The starting design is a 90-residue minibinder that lays its second strand alongside a strand of the target, a GNAT family N-acetyltransferase from Enterobacterales.

Target sequence: MITLRDMNEEEFENYRSLFINEYAQDLQKNRGYLSEKALIKAIESIDTVLTKGVATPANQLWCIQQLDEPEEVIGFLWLSITRPTAWISDFYIYPNWRSRGFGSLALCVMKRLLKVMDINEVGLRVAPENASAKALYQKDGFHITGINMSQNLN

Starting design: MSDDEEYVYILKLKNSDGNEMTIIIIEDEDSNEIVAAFISAIKALFDKSLDDLTDEELEEQIELGEEIIRRLAGKEYRLEEVRAYKLKKR

The two are predicted to dock like this:
Amino acid sequence: MITLRDMNEEEFENYRSLFINEYAQDLQKNRGYLSEKALIKAIESIDTVLTKGVATPANQLWCIQQLDEPEEVIGFLWLSITRPTAWISDFYIYPNWRSRGFGSLALCVMKRLLKVMDINEVGLRVAPENASAKALYQKDGFHITGINMSQNLN
Amino acid sequence: MSDDEEYVYILKLKNSDGNEMTIIIIEDEDSNEIVAAFISAIKALFDKSLDDLTDEELEEQIELGEEIIRRLAGKEYRLEEVRAYKLKKR
Repeated sequence: MITLRDMNEEEFENYRSLFINEYAQDLQKNRGYLSEKALIKAIESIDTVLTKGVATPANQLWCIQQLDEPEEVIGFLWLSITRPTAWISDFYIYPNWRSRGFGSLALCVMKRLLKVMDINEVGLRVAPENASAKALYQKDGFHITGINMSQNLN
Repeated sequence: MSDDEEYVYILKLKNSDGNEMTIIIIEDEDSNEIVAAFISAIKALFDKSLDDLTDEELEEQIELGEEIIRRLAGKEYRLEEVRAYKLKKR
């Protein structure tokens, strides 16, 4: 079983590094950015939004915590909330904990909390090559609302 | 508890510096013994009184609740609020 609990300041520093590394790789692959530009863009995408870290208004930063033995953090969930809607800005499960149903459980807890908060819609973006995440989200009830495309003019 | 129902428990914790932490737990008919024991210990810690427990049993549950909070959040955190919301699963 898992719980969602607030990320603390110390955990945020580790999470920030993880997010930047993962998102820079996404940007290189899916936007065609060179590594330096991808890194700068990944840093900007979190630092300009989370200006007060875990205390940033309209943002919820959770550790996905396993309650069973061992009691440890297995992933992270970052939500941006603009009532009455929410957006999954990032959702990460450590590789060792993947494919065990924890992603589905975390989404279950999140949606129940959002329902209690009178939030009636949640959206996300999934990388086009990430078939396992796409399958997870579609099974959970998400549907595709559009496809965003880009072109580099260099 | 019916197979249609679930509870969302929202635990609000605060430390001496005023920092807050929220923990969210779901309980339904399929929840295992660990979740049930966790919820029982948290209720005992918050209420300092539970029906159907001896004084010794209640003290044991309160101590378990304190240990759970220490492990999940740290010894500086205190349980300040417990809210339970009953929802339909379907």

Binder Thr22 and Ile24 form backbone hydrogen bonds with target Asp6 and Leu4. The binder's sheet covers a target helix bearing Val109, Arg112, Leu113 and Val116, while its helices meet target Met1 and the stretch from Gln65 to Asp68.

Nothing here is measured: the structures are computed, and each effect on binding is a judgement of the modelled interface. Every trial makes one or more swaps in the reference, the best binder so far.

Problem: What does Met21Leu do in the binder's second strand?

Solution: Predicted affinity decreases. Met21 only grazes target Arg5 and Asp6, and the leucine variant cannot be placed reliably. Those faint contacts do not explain the loss.

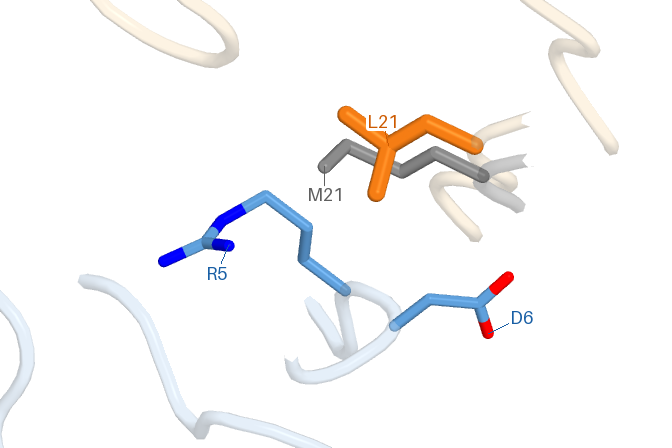
Met21Leu beside target Arg5 and Asp6, with the old side chain gray, the new one orange and target residues blue. Only one of the repeated predictions is pictured each time, with dashes for its possible hydrogen bonds; some don't hold up in repeat predictions, and the text doesn't count them.

Problem: How does Met21Tyr + Ile23Asp + Ile24Trp fare?

Solution: It is predicted to bind far worse, and its position is uncertain. In the reference, Ile23 rests against target Thr3 and Arg5, and Ile24 nestles among Leu4, Val109 and Leu113. Tryptophan may be too large for that hydrophobic space, and aspartate favors strands poorly, but no swap can be singled out.

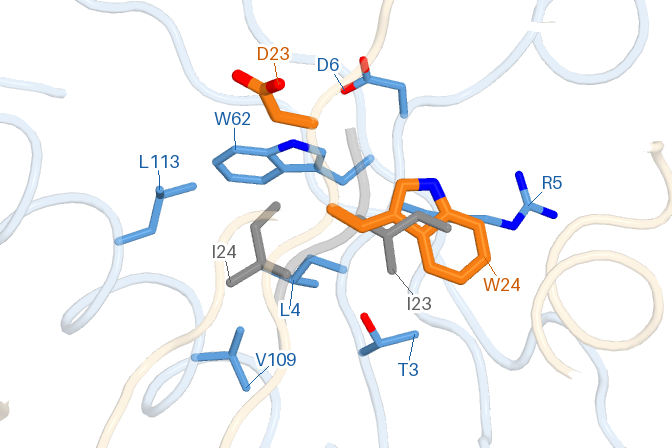
Ile24Trp and Ile23Asp overlaid on the earlier pose, near target Thr3, Leu4, Arg5, Val109 and Leu113.

Problem: What follows from Glu20Gln + Asn32Leu + Leu72Tyr?

Solution: Predicted affinity decreases sharply, and no dependable complex emerges. Binder Glu20 only brushes target Asp6, as Asn32 does Met1 and Asp68, while Leu72 in the second helix leans on Gln65. A ring at position 72 might crowd the target, though the other swaps could contribute.

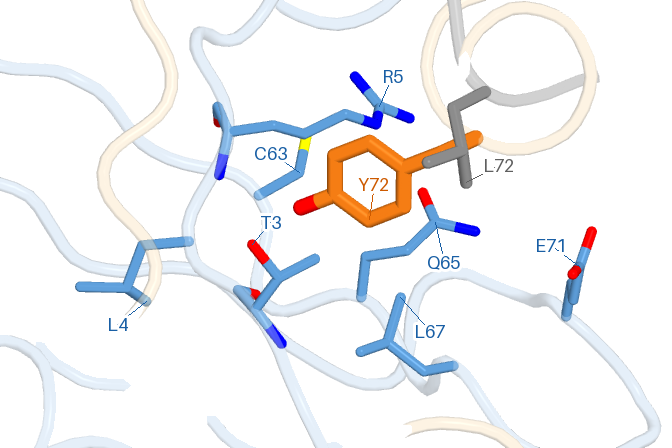
Leu72Tyr overlaid on the earlier pose, near target Arg5, Gln65 and Leu67.

Problem: What happens with Val35Ile in the first helix?

Solution: The variant is predicted to bind better and becomes the reference. Valine touches target Met1, and the longer isoleucine also reaches Leu67. Elsewhere, binder Met21 settles against Arg5, Arg71 hydrogen-bonds to the backbone of Asp68, and Leu72 trades its packing against Gln65 for a backbone hydrogen bond. The gain may owe as much to this resettling as to the added carbon.

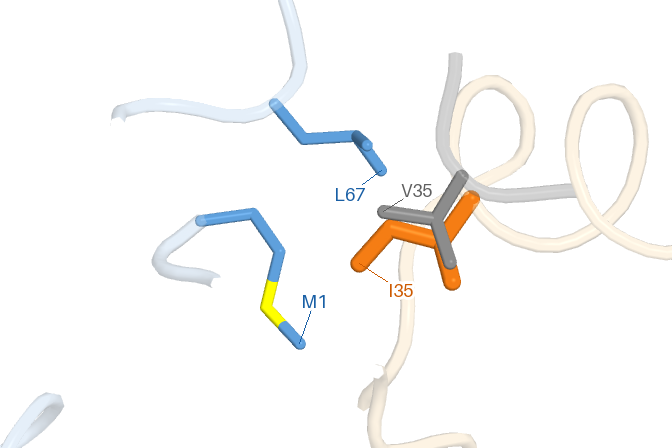
Val35Ile with target Met1 and Leu67.

Problem: What is the effect of Val8Gln in the first strand?

Solution: A large decrease in predicted affinity follows, with no trustworthy placement. Val8 sits against target Arg112 and Val116. A compact hydrophobic side chain probably suits that helix face better than a longer, polar amide.

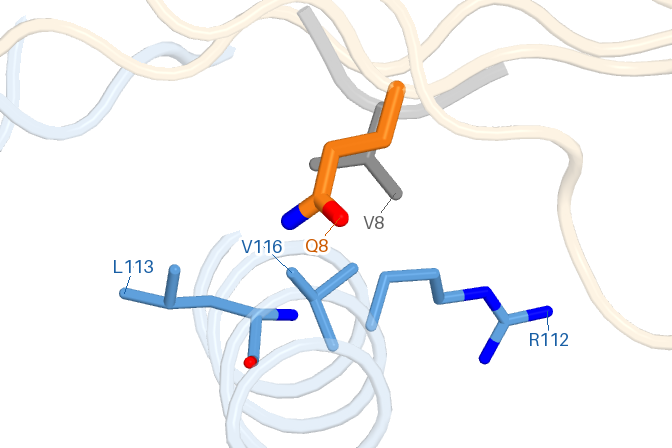
Val8Gln overlaid on the earlier pose, with target Arg112, Leu113 and Val116.

Problem: How does Leu87Tyr in the third strand compare?

Solution: It is predicted to bind much worse. Leu87 lies against target Arg112 and Lys115, whose long carbon chains can offer a greasy surface. Tyrosine's rigid ring may not fit there, although the variant's pose is too uncertain to show this.

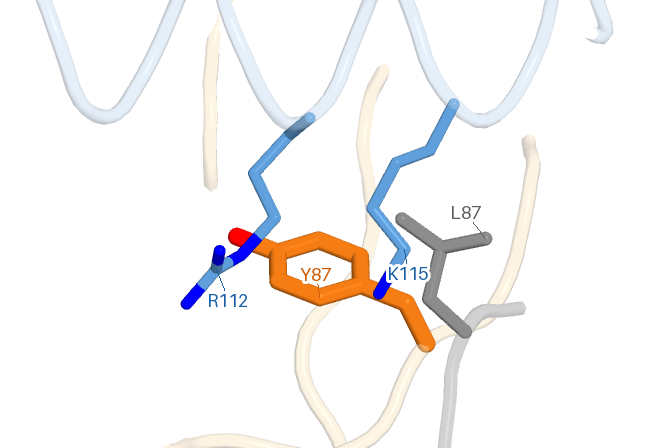
Leu87Tyr with target Arg112 and Lys115.

Problem: What comes of Glu6Gln + Leu72Tyr + Tyr85Glu?

Solution: Predicted affinity decreases greatly, and the binder finds no clear resting place. Glutamine lacks the charge for Glu6's salt bridge with target Arg112, and glutamate replaces the ring that covers Val116. Leu72, which in the reference touches target Leu67 and Pro70, also grows bulkier. Any of these could matter.

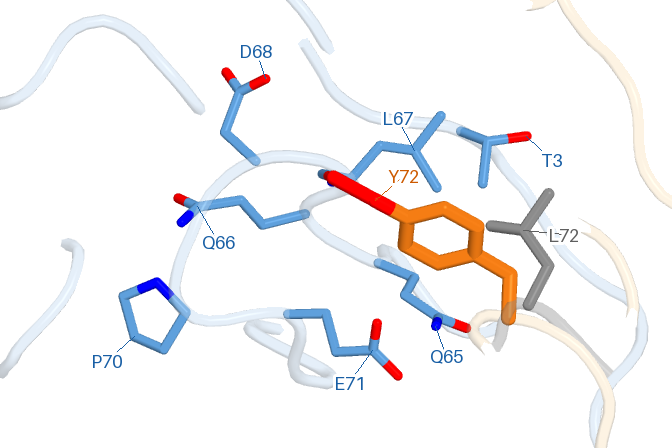
Leu72Tyr near target Gln65, Leu67 and Pro70.

Problem: What does Ile34Lys do in the first helix?

Solution: Predicted affinity increases, and the swap is carried forward. In the reference, Ile34 has no lasting contact with the target, whereas lysine forms a salt bridge with Asp68. A positive charge appears to suit this acidic loop.

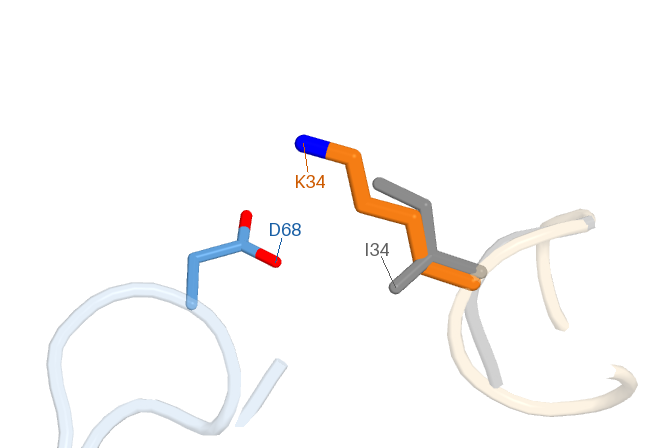
Ile34Lys with target Asp68.

Problem: How does the binder respond to Lys34His + Arg71Met + Leu87Met?

Solution: It is predicted to bind far worse. His34 hydrogen-bonds to the backbone of target Leu67 instead of pairing with Asp68. Met71 still touches Glu71 but loses arginine's salt bridge to it, along with the contacts to Asp68 and Pro70. Met87 keeps Arg112 and Lys115 but lets go of Val116. Lost charge pairing is a plausible cause, though packing also shifts elsewhere.

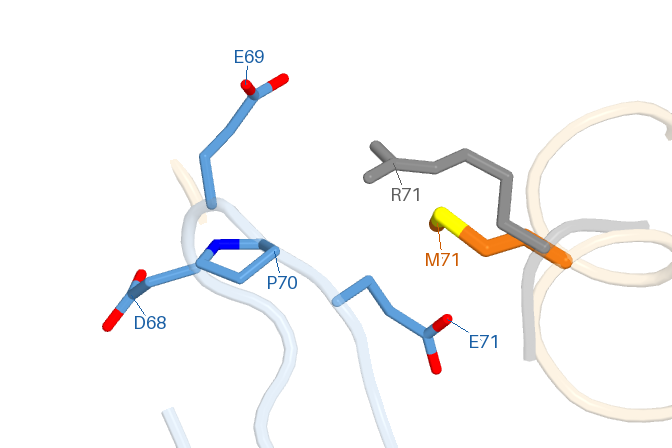
Arg71Met beside the target loop from Asp68 to Glu71.

Problem: What about Asp3Glu, in a loop near the binder's N-terminus?

Solution: Predicted affinity is essentially unchanged, so the reference stays. Neither residue makes steady contact with the target, and the charge is the same.

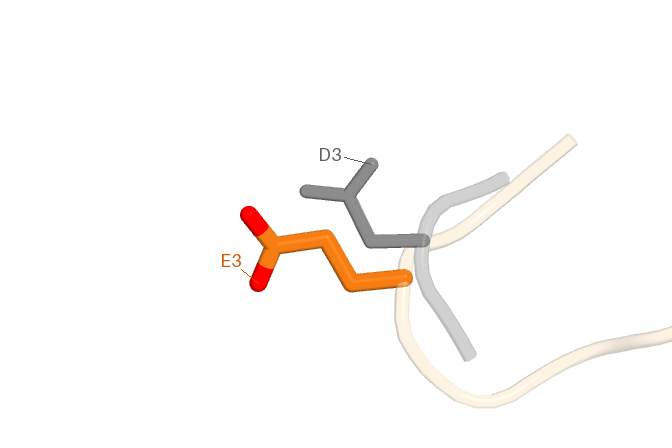
Asp3Glu, with no target residue close enough to draw.

Problem: What results from Thr22Ser + Ile26Val + Phe38Ala?

Solution: This variant is predicted to bind better and takes over as the reference. Ser22 keeps the hydrogen bonds to target Asp6 while giving up threonine's contact with Trp62. Val26 still meets Val109 and Arg112, and Ala38 still meets Leu67. Smaller side chains may let the surfaces sit more comfortably, but the contacts show no clear cause, and the credit belongs to the set.

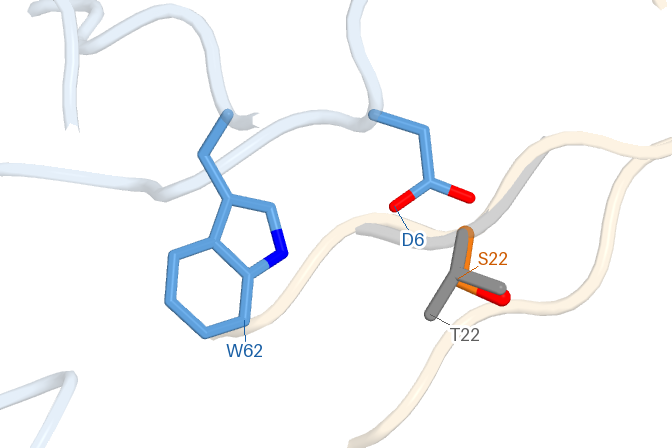
Thr22Ser with target Asp6 and Trp62.

Problem: How does Met21Tyr fare on its own?

Solution: Predicted affinity decreases steeply. Met21 rests against target Arg5, while the tyrosine variant has no reliable pose. The ring may be too bulky beside the paired strands.

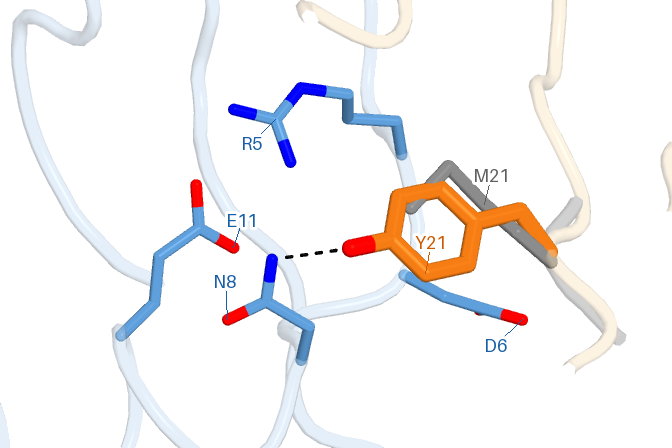
Met21Tyr near target Arg5, Asp6, Asn8 and Glu11.

Problem: What is the effect of Ile35Asp?

Solution: The variant is predicted to bind about as well, and Ile35 stays. Isoleucine now touches only target Met1; aspartate keeps that contact and adds a hydrogen bond to its backbone. The bond may offset the lost hydrophobic surface, so this position need not be greasy.

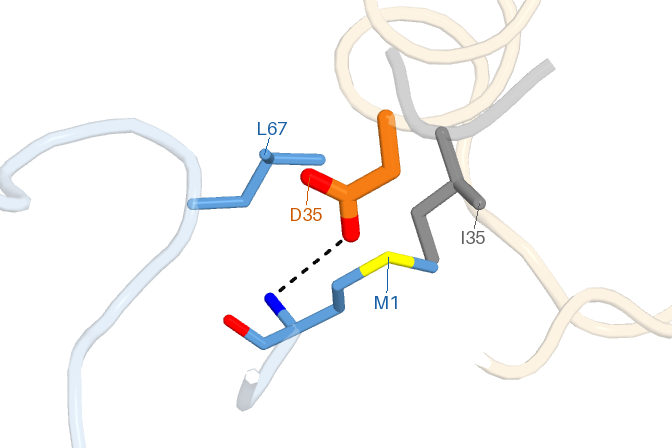
Ile35Asp with target Met1 and Leu67.

Problem: What happens with Arg71Pro in the second helix?

Solution: The binder is predicted to bind much worse. Arginine hydrogen-bonds to the backbone of target Asp68, touches Pro70 and forms a salt bridge with Glu71. Proline retains only the Pro70 contact and may also distort the helix. As with methionine earlier, the result is consistent with this loop favoring a long, positive side chain.

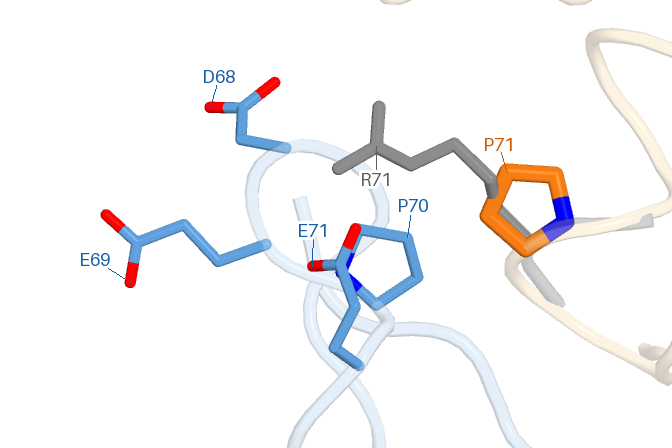
Arg71Pro beside target Asp68, Glu69, Pro70 and Glu71.

Problem: What comes of Ile10Pro + Leu72Phe + Arg90Ala?

Solution: Predicted affinity decreases heavily, leaving the placement in doubt. Binder Ile10 touches target Leu113, and proline could disrupt its strand. Phenylalanine again puts a ring where Leu72 meets target Leu67 and Pro70, while Arg90 has no steady contact to lose. The effects cannot be separated.

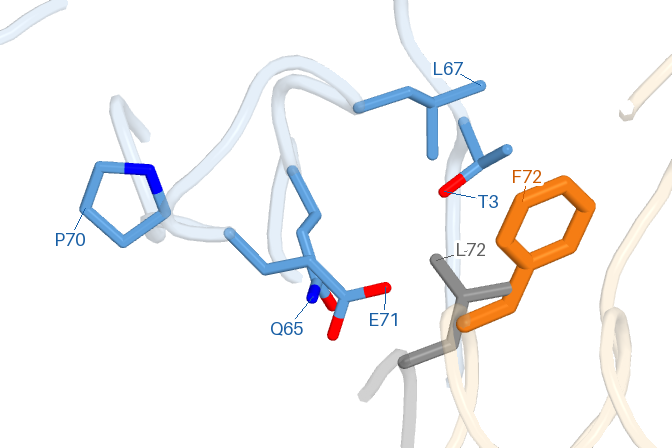
Leu72Phe near target Gln65, Leu67 and Pro70.

Problem: How does Met21Asn compare?

Solution: Predicted affinity holds about level, and Met21 remains. Asparagine gives up the contact with target Arg5 but touches Asp6 and hydrogen-bonds to its backbone. That bond may be compensation that leucine and tyrosine do not supply.

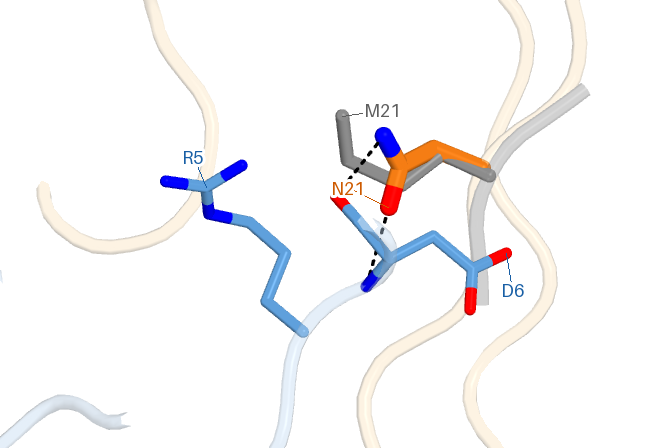
Met21Asn with target Arg5 and Asp6.

Problem: What follows from Ser22Thr + Tyr85Arg + Leu87Ile?

Solution: The variant is predicted to bind far worse. Thr22 keeps the hydrogen bonds to target Asp6, and Arg85 still touches Val116, but Ile87 contacts only Arg112, losing Lys115 and Val116. Thinner coverage of the helix, or an added positive charge near its basic residues, could be responsible; no swap is isolated.

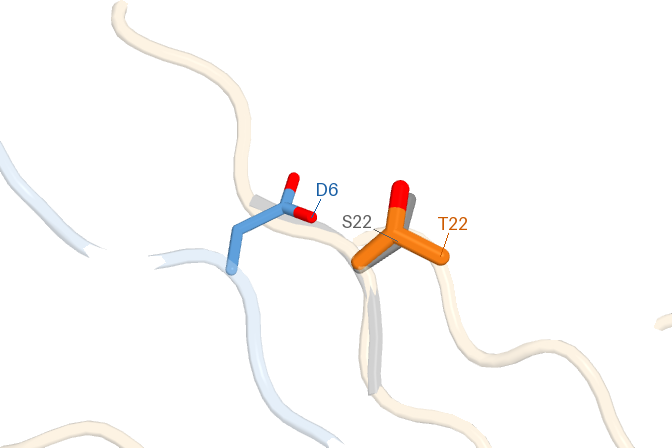
Ser22Thr with target Asp6.

The best design overall carries Thr22Ser + Ile26Val + Ile34Lys + Ile35 in place of Val35 + Phe38Ala. It is predicted to bind far better than the start, with a confidently modelled interface.

Final design: MSDDEEYVYILKLKNSDGNEMSIIIVEDEDSNEKIAAAISAIKALFDKSLDDLTDEELEEQIELGEEIIRRLAGKEYRLEEVRAYKLKKR

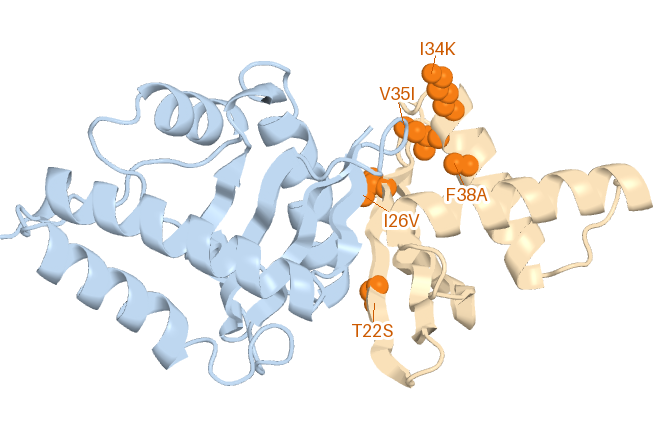
The final complex, with the target pale blue, the binder pale orange and side chains that differ from the start as orange spheres.

The predictions favor a binder that pairs its backbone with target Leu4 and Asp6 through positions 24 and 22. Against the target helix, they favor modest hydrophobic side chains at binder positions 8, 10, 24, 26 and 87, with Tyr85 over Val116 and Glu6 paired with Arg112. At the acidic loop, they favor positive charges: Lys34 for target Asp68 and Arg71 for Glu71. Binder Leu72 and the small Ala38 sit against target Leu67. There is some freedom at position 21, which takes methionine or asparagine, and at 35, which takes isoleucine or aspartate.

The swaps to avoid on their own predicted showing are leucine or tyrosine at 21, glutamine at 8, tyrosine at 87 and proline at 71. Aromatic rings at 24 and 72 are also suspect, though they appear only alongside other swaps.